Researcher: The target is a FixH family protein from Bacillaceae, with this sequence: MRGLLTTILAFILLVGCSQEDGGNEVSLEMIDVTIDVEDEQQVGELFDLQTWVAQGDDKVEDAHEVLFELWKNGDRDNGEFHEAVHEKDGLYSAPVKVSEDGIYLLQAHVTARDMHVMPTQEIIVGAVSEEEREAFYEDRE

The starting minibinder is: DDGYYLLYIELYEYIDDDNFIRYEIPIRVSDDGNYLEVYIYEYEYNSKYNKFYEKMSAELRIKLQQ

Co-folded model of the target and the binder:
């Protein structure tokens, strides 16, 4: 999944590796934060913002913070934050309802295992024309 | 001074003909000298628009030997 990235991070961690102490053996793997939300949703319908948090085979059930930031493209200043709760097996969720058609961006802000990881996904809500979709990708950075 | 990096790594991971990922990994020592700060920015290439889109960012802090 992140084979090259994981390999490089392992080398970096080996450079900085300390003697293990009360902190258990420090894992050399970056936490995996995977947003699990369908990329097409309906206006006015409740749906769950979801993310899986893991470190290797370990399911991270004790993240310090999981926040979902949801904003309409081009209007991040008016975006919303939704604090997630741990459901099970490293799955964190928060319910949301969106009132306007548009292309939205969802970023999970996860703090766990002394790491901060923030994946981002697009979500299409309601009716969005092909022209609007193309403009989004053409203008996006 | 400000914003300098000990090391700056740029990597590419190819997935298929139209998709690859660029990683930008600036690395610095923390102000107090006790941590290695590793920042990771992951960008996905979109071949239709010849542009990179940020998909993930992360910050790791690794305690240095004392």
């Amino acid at each position: 999944m992140r084979g090259l990235l994981t390999t490089i991070l392992a080398f970096i961690l080996l450079v900085g590796c300390s003697q293990e102490d009360g902190g258990n053996e420090v894992s050399l793997e970056m936490i995996d934060v995977t947003i699990d939300v369908e990329d097409e949703q309906q206006v006015g319908e409740l749906f769950d913002l979801q993310t899986w948090v893991a470190q290797g085979d370990d399911k991270v059930e004790d993240a310090h913070e999981v926040l979902f930031e949801l904003w309409k493209n081009g209007d991040r200043d008016n975006g919303e934050f939704h604090e997630a709760v741990h459901e099970k097996d490293g799955l964190y969720s928060a319910p949301v309802k969106v009132s306007e058609d548009g292309i939205y961006l969802l970023q999970a802000h996860v703090t766990a295992r002394d790491m901060h990881v923030m994946p981002t996904q697009e979500i299409i809500v309601g009716a969005v024309s092909e022209e609007e979709r193309e403009a989004f990708y053409e203008d996006r950075e | 001074d400000d914003g300098y990096y000990l090391l700056y790594i740029e990597l590419y991971e190819y997935i298929d003909d139209d998709n690859f990922i660029r990683y930008e990994i600036p690395i610095r020592v923390s102000d107090d000298g006790n941590y290695l700060e590793v920042y990771i920015y992951e960008y996905e290439y979109n071949s239709k628009y010849n542009k990179f889109y940020e998909k993930m960012s992360a910050e790791l802090r690794i305690k240095l030997q004392q």

Modeller: All structures and changes in binding described here are computed, not measured.

Researcher: The first step combines I25L and I27K in the binder's second strand with V38I in its third. The old residues graze the target's Leu5, Leu9 and Ile12.

Modeller: The variant is a poorer predicted binder, so the start remains the baseline. Binder Leu25 brushes target Leu9, Lys27 hydrogen-bonds to the backbone of target Ile12, and Ile38 meets target Leu13. A charge may suit this greasy helix poorly, but no mutation is isolated.

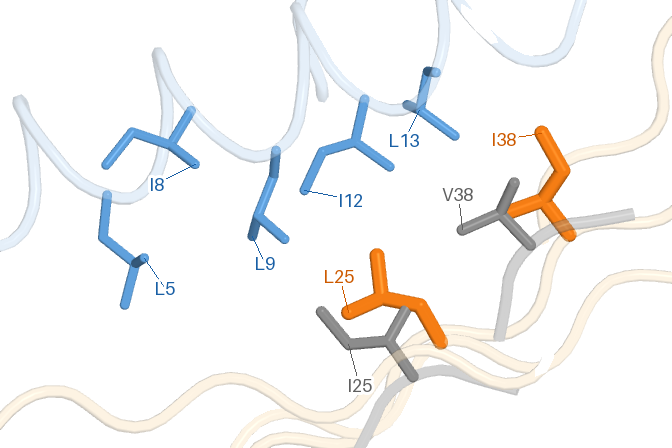
I25L and V38I near target Leu5, Leu9, Ile12 and Leu13, with old side chains gray, new ones orange and target residues blue. In every panel, a dashed line is a polar contact in that particular model; the description keeps to bonds found in a majority of the models.

Researcher: What about I25V alone, where the isoleucine skims target Leu5?

Modeller: Predicted binding is essentially unchanged, and the baseline stays. Valine skims the same leucine, so the missing carbon probably contributed little.

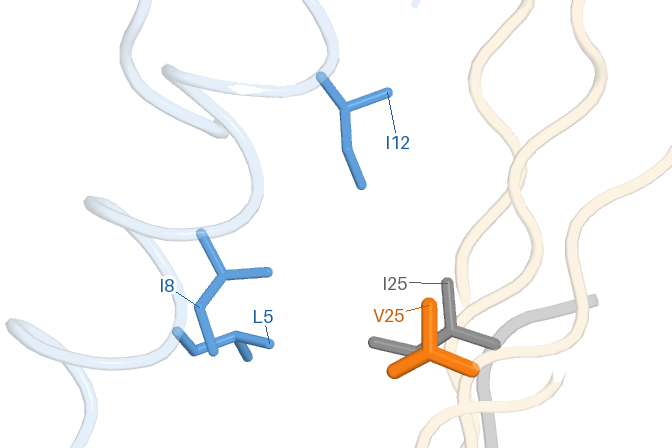
I25V beside target Leu5, Ile8 and Ile12.

Researcher: Next come Y53H, L60D and K63A, in the fourth strand. Binder Tyr53 hydrogen-bonds to the backbone of target Tyr137 and lies against that residue, Arg140 and Glu141. Leu60 rests on target Met30 and Met115, while Lys63 grazes target Gly16.

Modeller: This is far inferior by the score and is dropped. No reliable bound arrangement emerges. Shrinking the tyrosine and placing a charge between methionines could both be costly, though their effects cannot be separated.

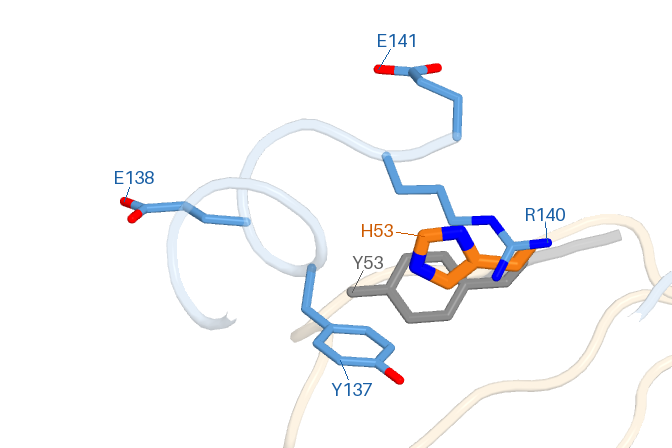
Y53H, overlaid on the earlier design's pose, with target Tyr137, Glu138, Arg140 and Glu141.

Researcher: And L64Q? That loop leucine only just reaches target Gly16.

Modeller: The two designs come out about level, leaving the baseline in place. Glutamine finds no lasting partner, suggesting that the leucine's light touch matters little.

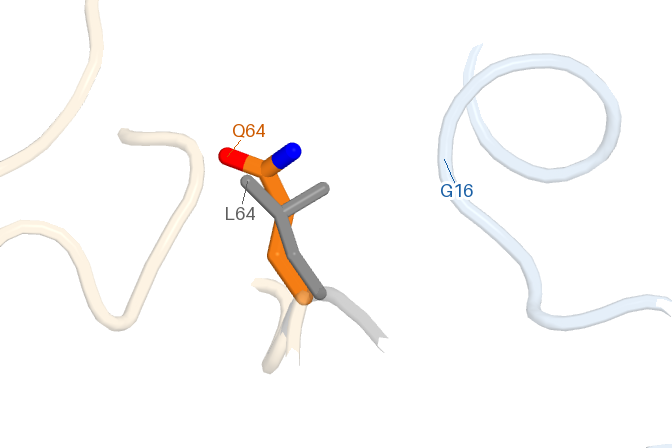
L64Q near target Gly16.

Researcher: E59W sits in the fourth strand, where the glutamate shares a backbone hydrogen bond with target His116.

Modeller: It is predicted to improve binding and becomes the baseline. Trp59 keeps that bond and lays its side chain against the histidine, so the broad ring plausibly adds buried surface to the strand pairing. Target Met30 also trades binder Leu60 for Ile40, which leaves target Leu9.

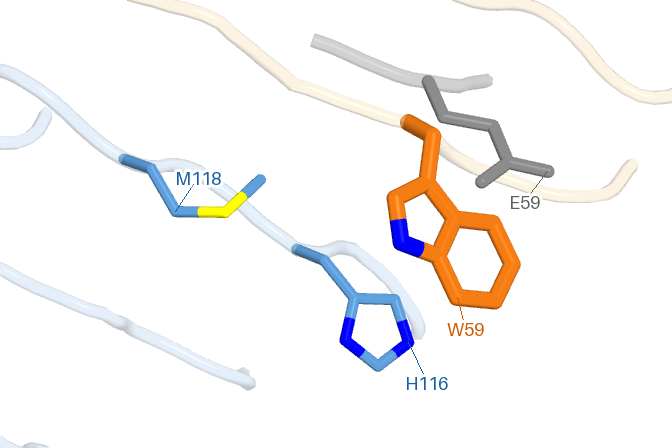
E59W with target His116 and Met118.

Researcher: M56W is on the same strand. The methionine nestles against target Met30, Val117 and Pro119.

Modeller: The result is a much poorer predicted binder, and it is discarded. Trp56 retains target Pro119 but meets Met1 and Leu5 in place of Met30 and Val117. A flexible methionine probably fits a space that the bulky, rigid ring cannot.

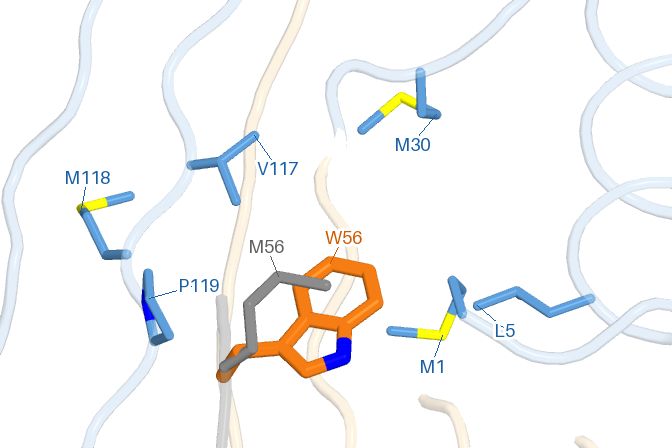
M56W among target Met1, Leu5, Met30, Val117 and Pro119.

Researcher: How does Q65A fare? This glutamine, near the binder's end, brushes target Asp21.

Modeller: It makes no real difference to the score, so it is not kept. Alanine settles against target Cys17, perhaps just exchanging one minor contact for another.

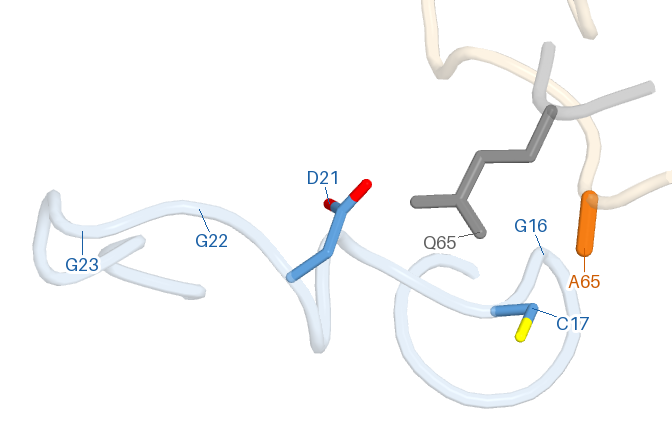
Q65A near target Cys17 and Asp21.

Researcher: L6W changes a first-strand leucine with no consistent target contact.

Modeller: Predicted binding holds about even, and the baseline stands. Tryptophan does reach target Val15, but a new hydrophobic contact need not bring a net gain.

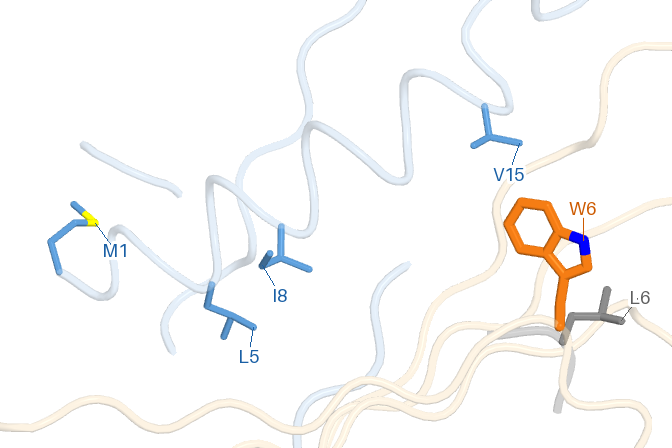
L6W with target Met1, Leu5, Ile8 and Val15.

Researcher: Now L7M, M56W and A58E together. Binder Leu7, in the first strand, has no regular partner. Met56 occupies its hydrophobic patch, and Ala58 sits against target Val117.

Modeller: The combination is predicted to impair binding severely and is set aside. The binder cannot be placed with confidence. M56W was already damaging alone, and glutamate beside a valine may add to the trouble.

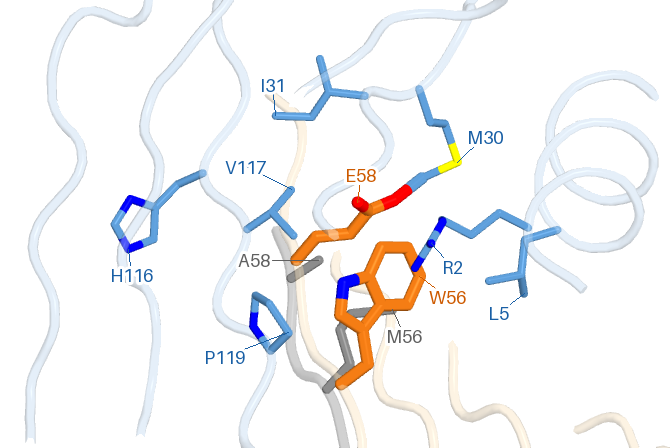
M56W and A58E around target Met30, His116, Val117 and Pro119.

Researcher: The next step makes Y23W in the second strand, with F52L and E54Q in the fourth. In the baseline, Tyr23 has no persistent target contact, Phe52 grazes target Glu141, and Glu54 grazes target Arg140.

Modeller: This design is superior by the score, and all three mutations carry forward. Trp23 lies against target Arg2 and Leu5, and binder Ile40 regains target Leu9. Leu52 and Gln54 touch the target only lightly. The larger ring reaching the helix is an appealing explanation, but the credit belongs to the group.

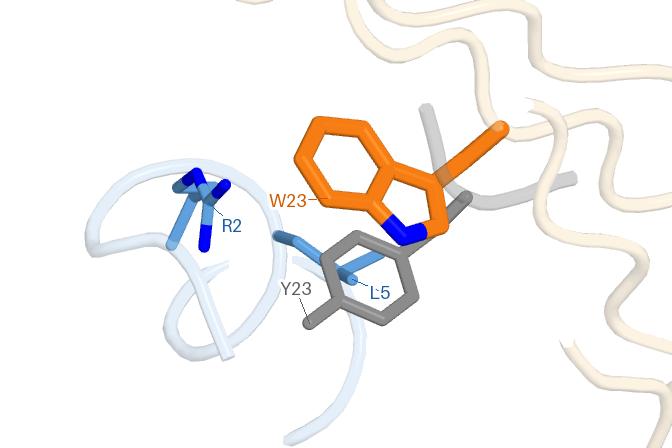
Y23W beside target Arg2 and Leu5.

Researcher: Then Y49F, K51L and L52V. Binder Tyr49, in a loop, hydrogen-bonds to target Glu134 and rests against it, Tyr137 and Glu138. Lys51 skims target Glu138 and Arg140, and Leu52 skims Glu141.

Modeller: Predicted binding is greatly impaired, so none is retained. Phe49 and Leu51 lack stable partners, while Val52 meets target Phe136 and Tyr137. Binder Lys48 loses its salt bridge to target Glu134, and Tyr53 lets go of target Tyr137. Removing a hydroxyl and a positive charge may unsettle this acidic patch, despite new hydrogen bonds from binder Asn46.

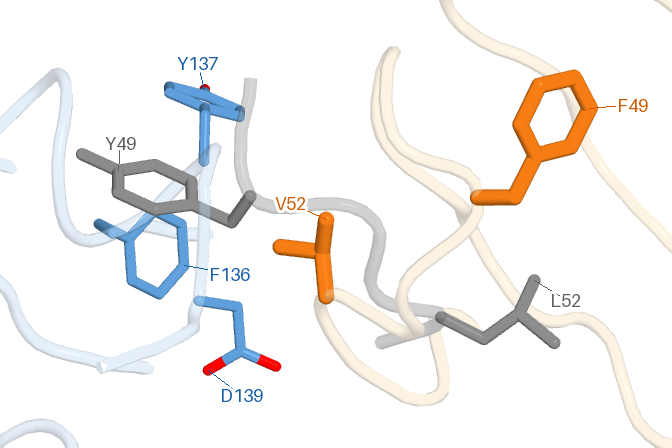
Y49F and L52V, with the old binder overlaid on the new pose, near target Phe136, Tyr137 and Asp139.

Researcher: What does K55R do? This fourth-strand lysine pairs its backbone with target Thr120, and its charge lies near the similarly positive target Arg140.

Modeller: It gives a better predicted binder, which takes over as the baseline. The backbone bond persists, and the close approach of like charges disappears. Binder Tyr53 leaves target Tyr137 and hydrogen-bonds to Arg140, Lys51 meets target Asp139, and Trp23 reaches target Met1. Arginine is still positive, so the benefit probably comes from this rearrangement.

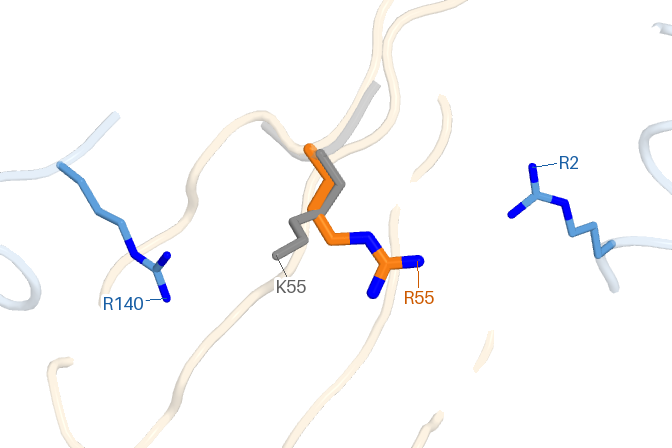
K55R with target Arg2 and Arg140.

Researcher: Y4D alters a binder loop residue that keeps no contact with the target.

Modeller: By the score it is inferior, and Tyr4 stays. Aspartate has no partner either, yet binder Ile40 loses target Leu9, Lys51 loses Asp139, and Tyr53 loses its bond to Arg140. The effect seems indirect, and the contacts do not reveal its cause.

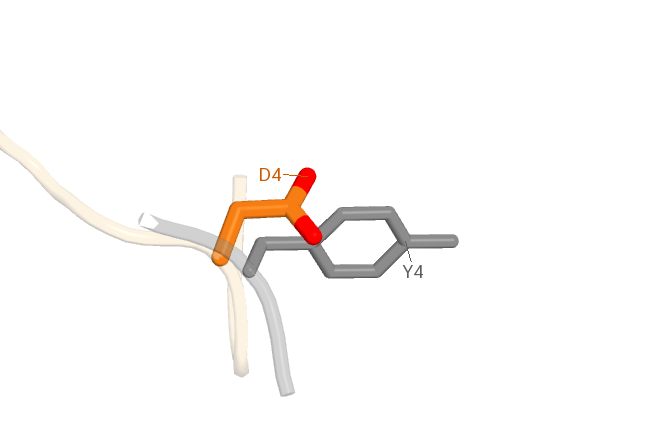
Y4D, with no target residue close enough to be drawn.

Researcher: And Y49L alone? The tyrosine still bonds to target Glu134 and lies along Tyr137 and Glu138.

Modeller: Leucine makes a far poorer predicted binder and is not adopted. It keeps only target Tyr137, while binder Lys51 moves to target Glu138 and Tyr53 loses its bond to Arg140. Hydrophobicity alone apparently cannot replace a ring tipped with a hydrogen-bond donor.

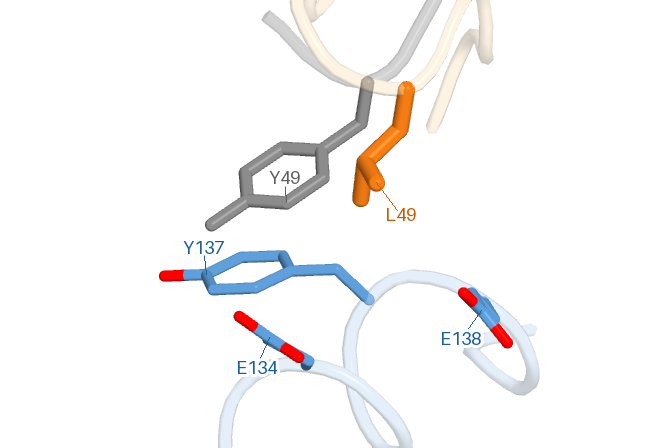
Y49L facing target Glu134, Tyr137 and Glu138.

Researcher: Y49D replaces that same tyrosine, with the same target partners.

Modeller: It is predicted to impair binding heavily, so the tyrosine remains. No dependable complex is modelled. Aspartate lacks both the ring and the donor, and would probably be repelled by the target's two glutamates.

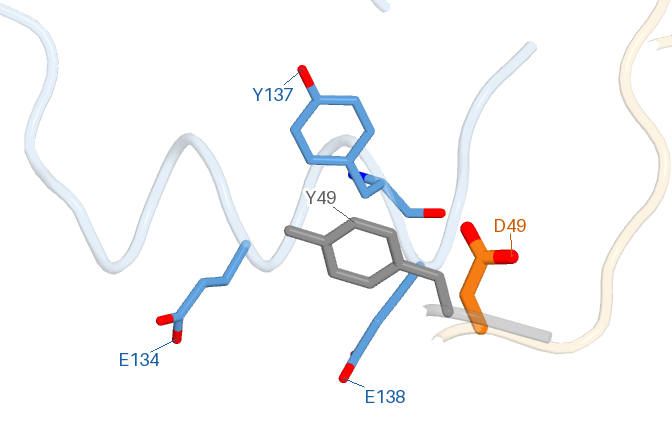
Y49D by target Glu134, Tyr137 and Glu138.

Researcher: K63E, L64I and Q65N lie at the end of the fourth strand and just beyond. Lys63 and Leu64 brush target Gly16 and Gln19, respectively, and Gln65 rests against target Glu20.

Modeller: The trio is inferior by the score and is left behind. None of the new residues holds a contact, and the binder shifts, giving up its contact with target Leu9, its touch on Asp139 and its Tyr53 bond to Arg140. Reversing a charge near target Glu20 could contribute, but that mutation is not isolated.

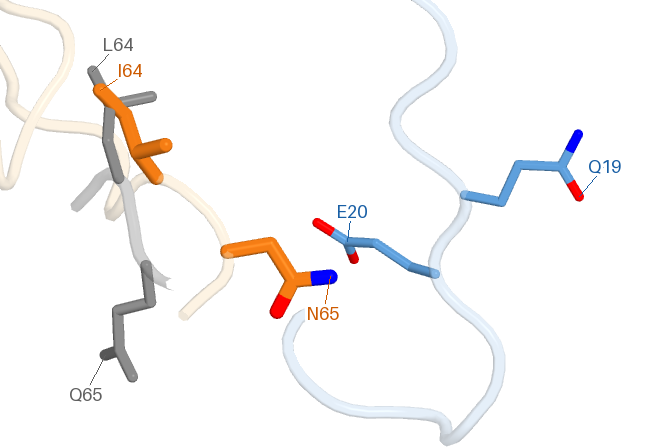
Q65N and L64I near target Gln19 and Glu20.

Researcher: How about K51R, in the fourth strand, where lysine lies against target Asp139?

Modeller: Arginine is predicted to impair binding, so Lys51 stays. Arg51 hydrogen-bonds to the backbone of target Glu138. Binder Tyr53 returns to target Tyr137, losing its bond to Arg140 and its contact with Glu141. Since the charge is conserved, side-chain shape likely matters here.

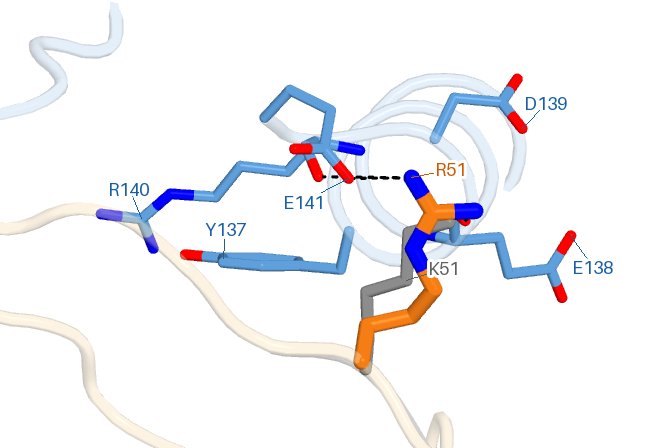
K51R with target Tyr137, Glu138, Asp139, Arg140 and Glu141.

Researcher: Which design is best overall?

Modeller: The one carrying Y23W, F52L, E54Q, K55R and E59W. It is a far better predicted binder than the start, with a confidently modelled interface. Its sequence is: DDGYYLLYIELYEYIDDDNFIRWEIPIRVSDDGNYLEVYIYEYEYNSKYNKLYQRMSAWLRIKLQQ

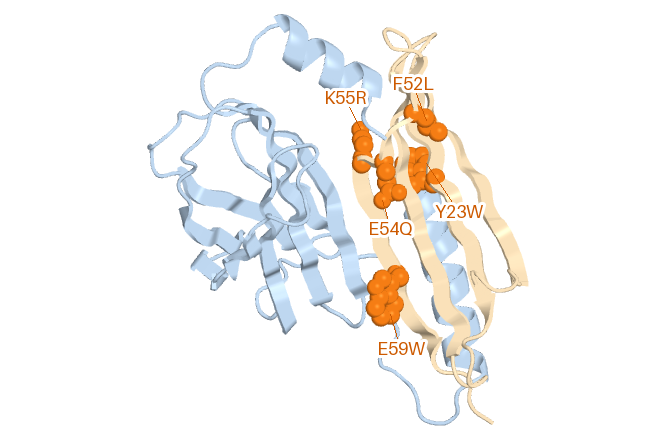
The whole final complex, with the target pale blue, the binder pale orange and side chains that differ from the start as orange spheres.

Researcher: What does this target want from a binder?

Modeller: The predictions favor a strand that pairs with the target's own, with binder Arg55, Ser57 and Trp59 bonding through their backbones to target Thr120, Met118 and His116. Arginine outperforms lysine at 55, and tryptophan outperforms glutamate at 59. Between them, flexible Met56 and small Ala58 cover target Val117, and Leu60 meets target Met115.

Against the target's first helix, the favored design presents a hydrophobic face of Leu11, Trp23, Ile27, Ile40 and Ile62. At the target's acidic far end, the predictions favor binder Tyr49, with its ring and its hydrogen bond to target Glu134, alongside Lys51 at target Asp139 and Tyr53 at target Arg140.

They argue most strongly against tryptophan at binder position 56 and leucine or aspartate at 49, and also against arginine at 51 and aspartate at 4. Charges at 27, 58 and 60 are suspect, though seen only in combinations. The single changes at 6, 25, 64 and 65 make little predicted difference.